Researcher: How does a binder grip a surface where lysines and aspartates surround a modest patch of nonpolar side chains? Charged groups need partners to make up for the water they lose, and nonpolar ones need a close fit. That is the problem at this site on a uracil-DNA glycosylase-like domain-containing protein from Bacteroidota.

The target sequence is: MSDFETKRKKWLEEVAEGCHKLAITDKDNPDFYVFQSKSDFESPELLIIGANPGSFVKYIDSNPYKEKGYRDKNNLGYDSNQYIENENNPKWKINKPILKMFTEIDARKALENSVIMNAVYFNTAKITDLKKYRNGKDMIDFCTDKTREFIYEILKPKNILFLGIDAPKWMKVKFDRQTDTVLETDDKLFLIQSKQIESINHFLIYHPSMNQKFNSGKNLELKRNYFNEYFKK

The starting design, an 85-residue minibinder, is: SEPRILTPEQMIEEFEDIVKTFRIKFRANSSNLRDLLKKYKASGGKDEEVAGYILDTLENLIDVVEDFRNEMKEFRDDVKESIKQ

Predicted structure:
């Protein structure tokens, strides 16, 4: 096995064991999953990362068909790119603005081959809901430490797209509005912030599920033009 | 969970992060709501899709305020513990 395959296999085993130990401490603790894509290749063009999965399911109540669709022990999640697989699924909302921004051949290929994950793996409606669990802080600390390890020491993506302003905080990436904003709305709200750290370009957009202003019309076109041009080979 | 022990520099950084996060999220959602309300008015109060977005944006604003309140309470507890040191 390559060094990457060895590190990834060990990482998956550590995350599976650590999350299991955290989840079983209380019968009401949430289920978890890590990836919404394949993750078995090194240095992808694009990693997409949000804060945490958005639907609550208890760990002990996980049903068989959710396991068939959501968890692969070899990937701790989906085995295919969920944004692409759900391109025509009207119930999936988060992927629609992303699909509309990555439309020309090279940008679309970057999206199709992207690794997609969250900083925290436990399924709650929002990350702050984890604080109501006795070991919620431990869940957050464990997941964010493991995610930083995976991204910067194992996967080493060329570009990172953060979904929402909370995700960079968990990865200890700070954006400064004055120096890092590369696109704005007419009323001076950021559309894209960009920052290079040690040869990796980090991008921040507002979370695509919440802000119709940023994901339609002129604002969508500005972001689309930016990413299509950026990924052009 | 147990309060953190913060240095004075960490207290400044934490407070600034809490306030900055709130300002960014609140301003973004308020700007979106203003645009949606103008569209709803232009439709004579008839655009059901825009009405749905208005309600969603209001729920987001409520969440932004609640998250800010909870972050500030946690910060208060951290400061209380830290100044005992």

Modeller: The binder meets the site mainly through two helices. All structures and binding effects here are computed, with none measured experimentally. Each variant is built on the best design so far, the incumbent, and compared with it.

Researcher: In the binder's first helix, A28 rests against the target's Y206 and F214. What does A28→I do?

Modeller: The modelled interaction gets much weaker, and the variant has no reliable bound position. Alanine probably fits a space beside those rings that is too tight for branched isoleucine. A28 stays.

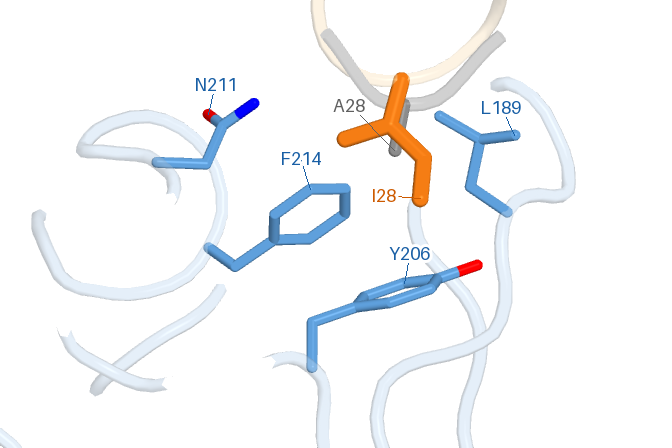
A28→I beside target L189, Y206, N211 and F214, with the old side chain gray, the new one orange and target residues blue. Dashes in these pictures mark polar contacts in a single prediction; the discussion ignores those that don't recur across predictions.

Researcher: A turn along, S31 hydrogen bonds to target D187 and K213. What about S31→H?

Modeller: Predicted binding is about the same. Histidine keeps the bond to D187 and lies against D187, L189 and K213, but loses the bond to K213. The added contact may offset that loss. Serine is retained.

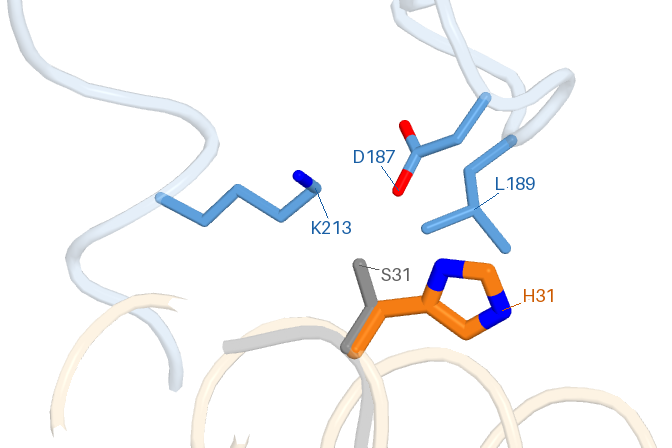
S31→H with target D187, L189 and K213.

Researcher: Back at the alanine facing target Y206 and F214, how does A28→L fare?

Modeller: It is predicted to diminish binding sharply, and no dependable complex emerges. Leucine branches farther from the backbone than isoleucine, so their shared bulk is the likely trouble. The incumbent stands.

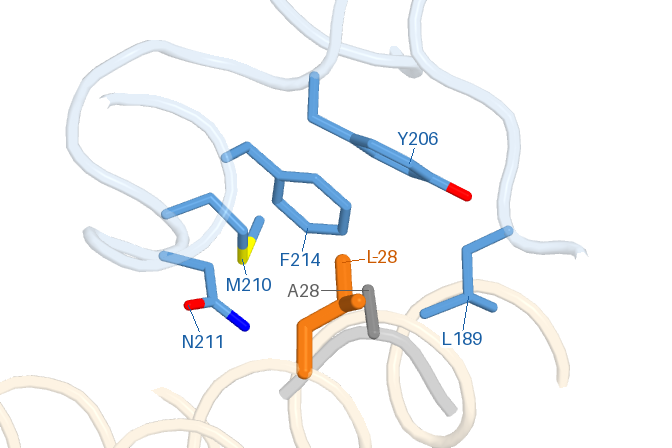
A28→L with target L189, Y206, M210, N211 and F214.

Researcher: K25, also in the first helix, lies along target I165 and forms a salt bridge with D166. What follows from K25→A?

Modeller: A far weaker modelled interaction, so lysine stays. The binder cannot be placed with confidence, but alanine presumably gives up both the hydrocarbon stretch covering I165 and the charge that pairs with D166.

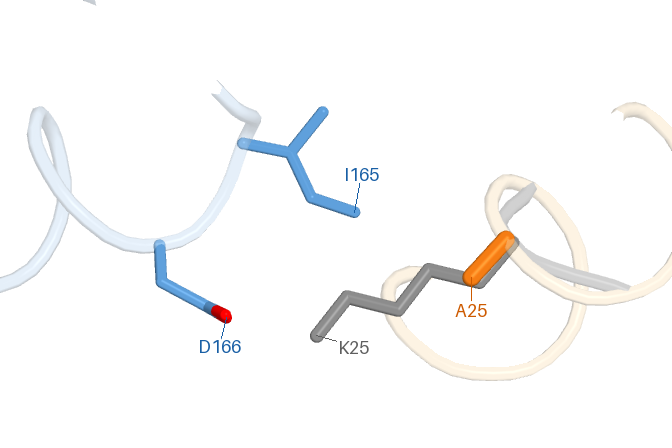
K25→A, with the variant laid onto the earlier design's pose, beside target I165 and D166.

Researcher: In the second helix, D63 and E71 form salt bridges with target K126 and K131, respectively. What happens with D63→P and E71→G together?

Modeller: The modelled interaction gets weaker, and neither is kept. P63 only grazes K126, G71 has no lasting contact, and binder I24 loses touch with target Y206. Lost charge pairs could be responsible, as could two residues that tend to destabilize helices. Their effects cannot be separated here.

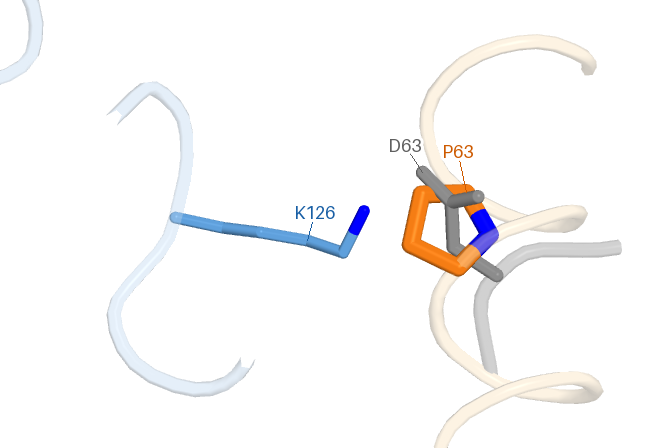
D63→P with target K126.

Researcher: N60, on that same helix, touches target M210. And N60→D?

Modeller: Predicted binding hardly moves. Aspartate makes no persistent contact, and binder T21 slips off target I165, which suggests that neither lost contact contributes much. The incumbent keeps N60.

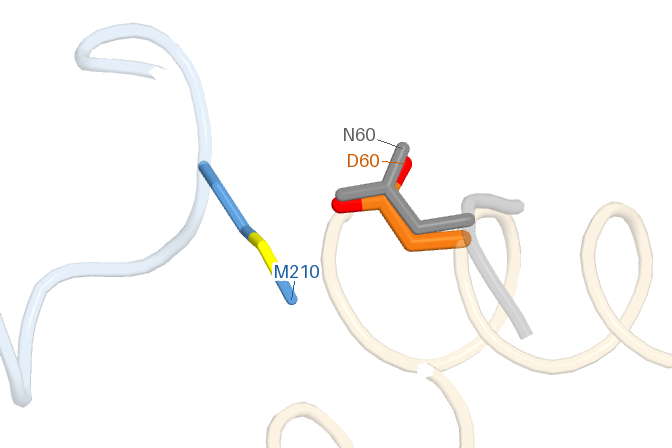
N60→D with target M210.

Researcher: S1, in the binder's N-terminal loop, just brushes target K137. Does S1→M matter?

Modeller: The modelled interaction is essentially unchanged, so serine remains. Methionine leans on target K131 and K137, while binder T21 again leaves I165. New contact at a chain end may be worth little if it costs flexibility.

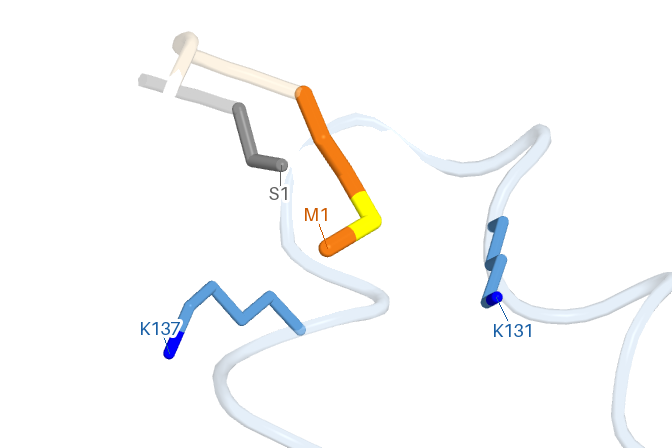
S1→M with target K131 and K137.

Researcher: I24, in the first helix, sits against target I165 and Y206. What does I24→V give?

Modeller: Much the same predicted binding. The shorter valine reaches I165 but not Y206. Elsewhere, binder N32 gains a hydrogen bond to target N211, and T21 loses its I165 contact. This position seems to tolerate a slightly smaller nonpolar group, though the substitution is not adopted.

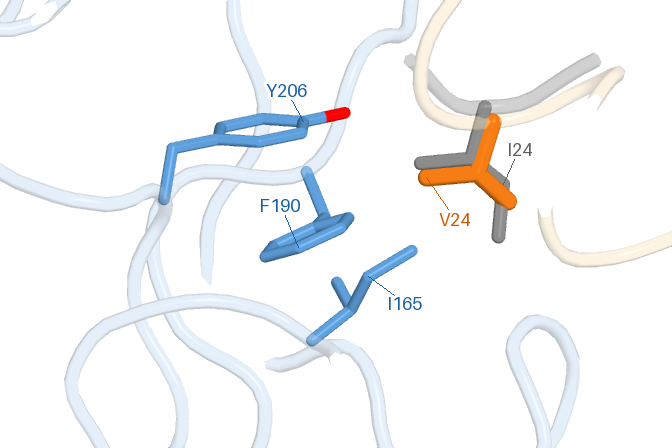
I24→V with target I165, F190 and Y206.

Researcher: E74, in the second helix, makes a salt bridge with target K131. How about E74→Y?

Modeller: That is predicted to boost binding, and the variant becomes the incumbent. Tyrosine lies against K131, and binder S1 now nestles there too, hydrogen bonding to its backbone. Binder T21 loses its bond to target K169. An aromatic ring suits the hydrocarbon part of lysine, and it may also help seat the N-terminal loop.

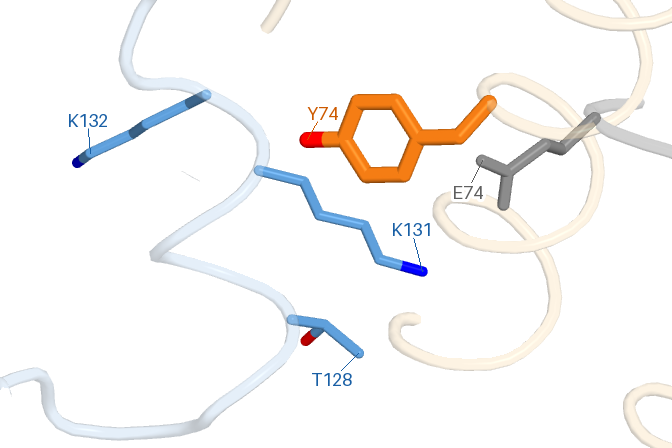
E74→Y with target T128, K131 and K132.

Researcher: Two turns back, D67 touches target K126 and pairs with its charge. What does D67→Y do?

Modeller: It leaves predicted binding about level, and aspartate stays. Tyrosine contacts target T128 instead. Other contacts shift, including a new salt bridge from binder E13 to target K174, so gains and losses may cancel.

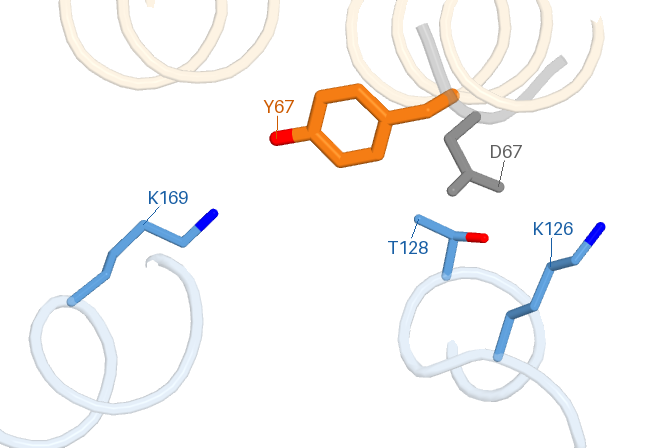
D67→Y with target K126, T128 and K169.

Researcher: The binder's loop residue R4 forms salt bridges with target D138 and D141, and both touches K137 and bonds to its backbone. E14, in the first helix, skims target K131. What about R4→W with E14→R?

Modeller: There is no appreciable change in the modelled interaction, and neither is carried forward. W4 spreads across target K131, K137, I140 and D141, hydrogen bonding to D141. R14 brings a like charge near K131, and binder S1 shifts toward target R134. Tryptophan's broad contact may compensate for the lost salt bridges, though the pairing leaves that uncertain.

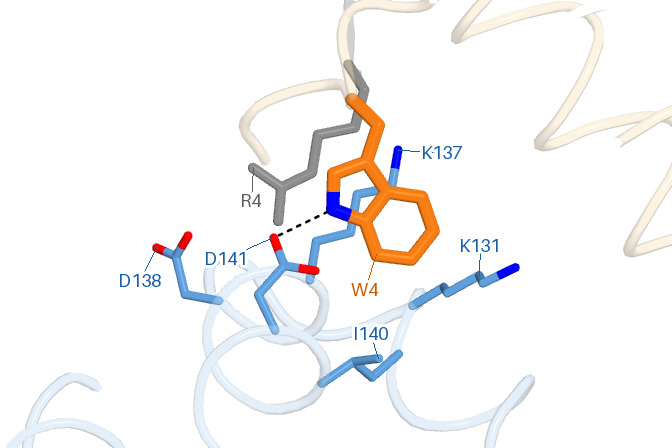
R4→W with target K131, K137, D138, I140 and D141.

Researcher: Take that same arginine, along with the lysine facing target I165 and D166. What comes of R4→I plus K25→R?

Modeller: Together they are predicted to diminish binding, so the incumbent holds. I4 scarcely reaches target K137 and cannot pair with the aspartates. R25 keeps the D166 salt bridge but loses I165. Either loss could explain the result.

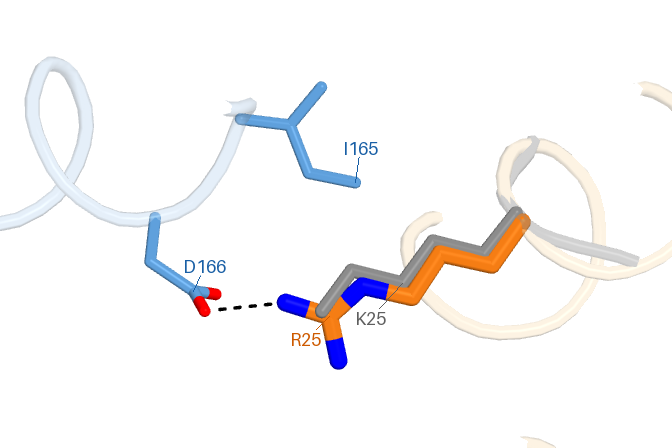
K25→R with target I165 and D166.

Researcher: In the incumbent, S1 bonds to the backbone of target K131 and Y133 and touches K131 and K137, while R4 still engages K137, D138 and D141. What of S1→G with R4→L?

Modeller: The modelled interaction weakens, and both are dropped. G1 keeps only backbone bonding to K131, L4 simply rests on K137, and binder E2 loses its backbone bond to target R134. The loop probably loses too much of its polar attachment, though neither substitution can be blamed alone.

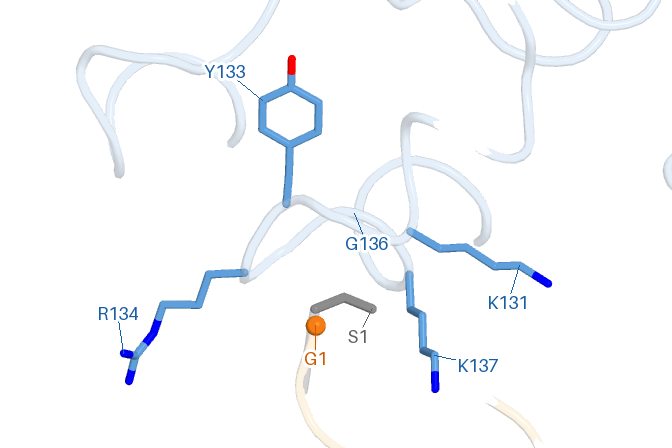
S1→G with target K131, Y133, R134, G136 and K137.

Researcher: E2 has that backbone bond to target R134, and D78, in the second helix, pairs with target K137. How do E2→K and D78→M fare together?

Modeller: Binding is predicted to diminish, so neither is taken up. Neither new residue holds a steady contact, and binder S1 comes away from target K131. Removing acids and adding a lysine plausibly suits this positively charged stretch poorly.

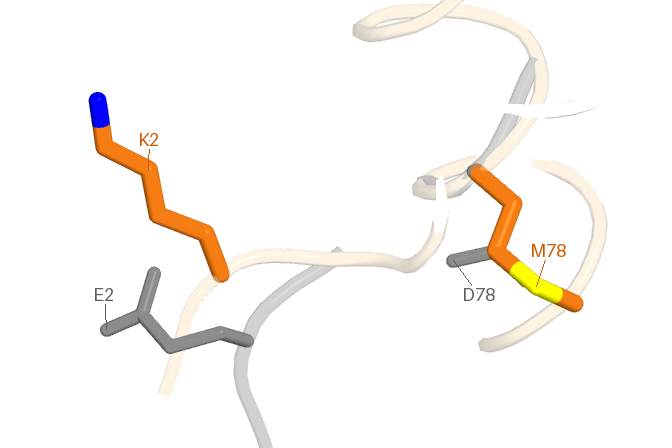
E2→K and D78→M, with the old binder laid onto the new pose and no target residue close enough to be drawn.

Researcher: D35, in the first helix, forms a salt bridge with target K213, while N60 in the second has no stable contact in this incumbent. What about D35→Y with N60→F?

Modeller: The modelled interaction gets stronger, and both join Y74 in the incumbent. Y35 lies along K213 and hydrogen bonds to target S216, while F60 meets target M210. Binder N32 gains bonding to target Q212, though S31 no longer presses against K213. The rings probably cover more nonpolar surface on this target loop, but their separate contributions are unknown.

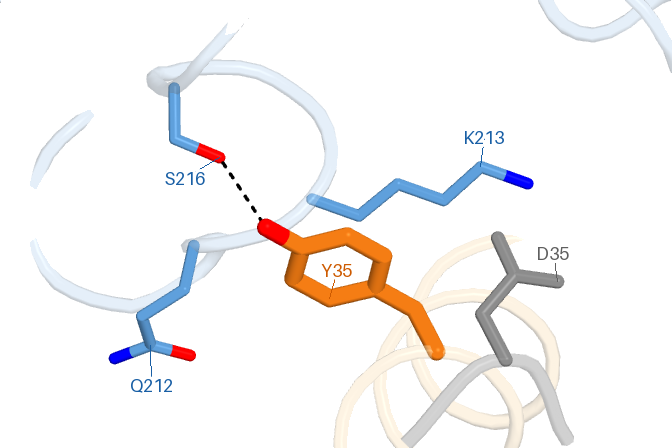
D35→Y with target Q212, K213 and S216.

Researcher: Next door in the first helix, L36 makes only glancing contact with target Q212. What does L36→N do?

Modeller: It is predicted to boost binding and is carried forward. Asparagine hydrogen bonds to the backbone of target N211 and Q212, which leucine's side chain cannot do. Among other shifts, binder N32 reaches the N211 backbone and D17 pairs with target K169. Giving the loop's backbone polar partners is the likely benefit.

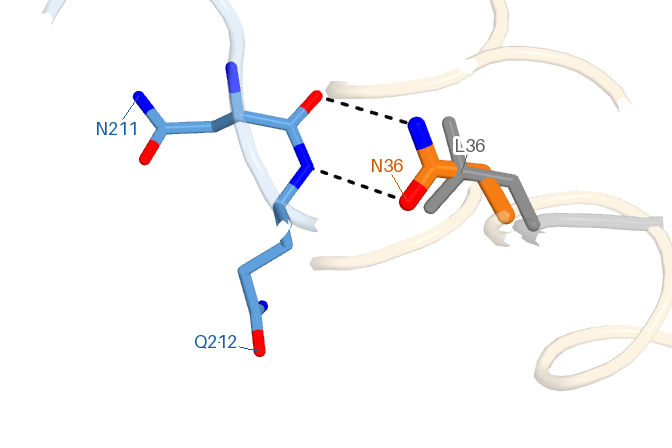
L36→N with target N211 and Q212.

Researcher: A turn earlier, N32 now bonds to the backbone of target N211, Q212 and K213, and sits against K213. And N32→W?

Modeller: The modelled interaction becomes far weaker, with no trustworthy bound arrangement. Tryptophan probably crowds the loop and cannot reproduce the amide's hydrogen bonding. N32 stays.

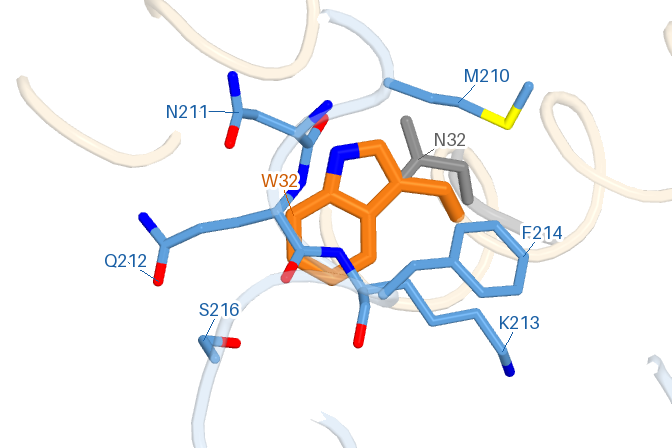
N32→W, with the variant laid onto the earlier design's pose, beside target M210, N211, Q212, K213, F214 and S216.

Researcher: E71, in the second helix, touches target T128 and K131 and forms a salt bridge with the latter. What happens with E71→L?

Modeller: This substitution is predicted to diminish binding and is not kept. Leucine hardly reaches K131, and binder S1 loses part of its hold on target K131, Y133 and K137. A new salt bridge from binder E66 to target K126 apparently cannot compensate. Glutamate may position K131 for its other partners, which also fits the variant containing E71→G.

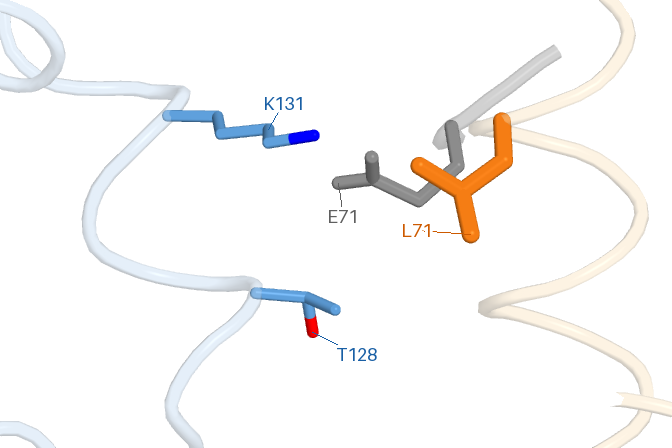
E71→L with target T128 and K131.

Researcher: Which design comes out best overall?

Modeller: The one carrying E74→Y, D35→Y, N60→F and L36→N. Its modelled interaction is much stronger than the starting design's, and its interface is predicted with confidence.

Its sequence is: SEPRILTPEQMIEEFEDIVKTFRIKFRANSSNLRYNLKKYKASGGKDEEVAGYILDTLEFLIDVVEDFRNEMKYFRDDVKESIKQ

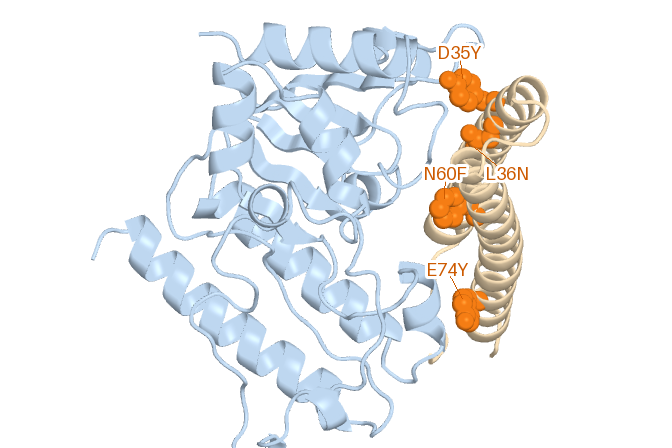
The whole final complex, with the target pale blue, the binder pale orange and side chains that differ from the start as orange spheres.

Researcher: So what does this target want from a binder?

Modeller: On the binder's first helix, the predictions favor a small alanine at 28 against target Y206, and a lysine at 25 that serves both target I165 and D166. They favor asparagines at 32 and 36 for bonding to the backbone of the target's N211 to K213 loop. Binder Y35 and F60, supported only as a pair, flank that loop, with F60 ending up against target S209.

Around target K131, they favor glutamate at binder position 71 and tyrosine at 74, with the N-terminal loop attached nearby and R4 reaching target D138 and D141. Binder positions 24, 31 and 67 tolerate the substitutions tried without predicted gain.

The clearest things to avoid are bulk at 28 or 32 and trimming K25 to alanine. Less certainly, since the evidence comes from paired substitutions, the predictions also disfavor aliphatic residues at 4, helix breakers in the second helix, and removing the acids near target R134 and K137.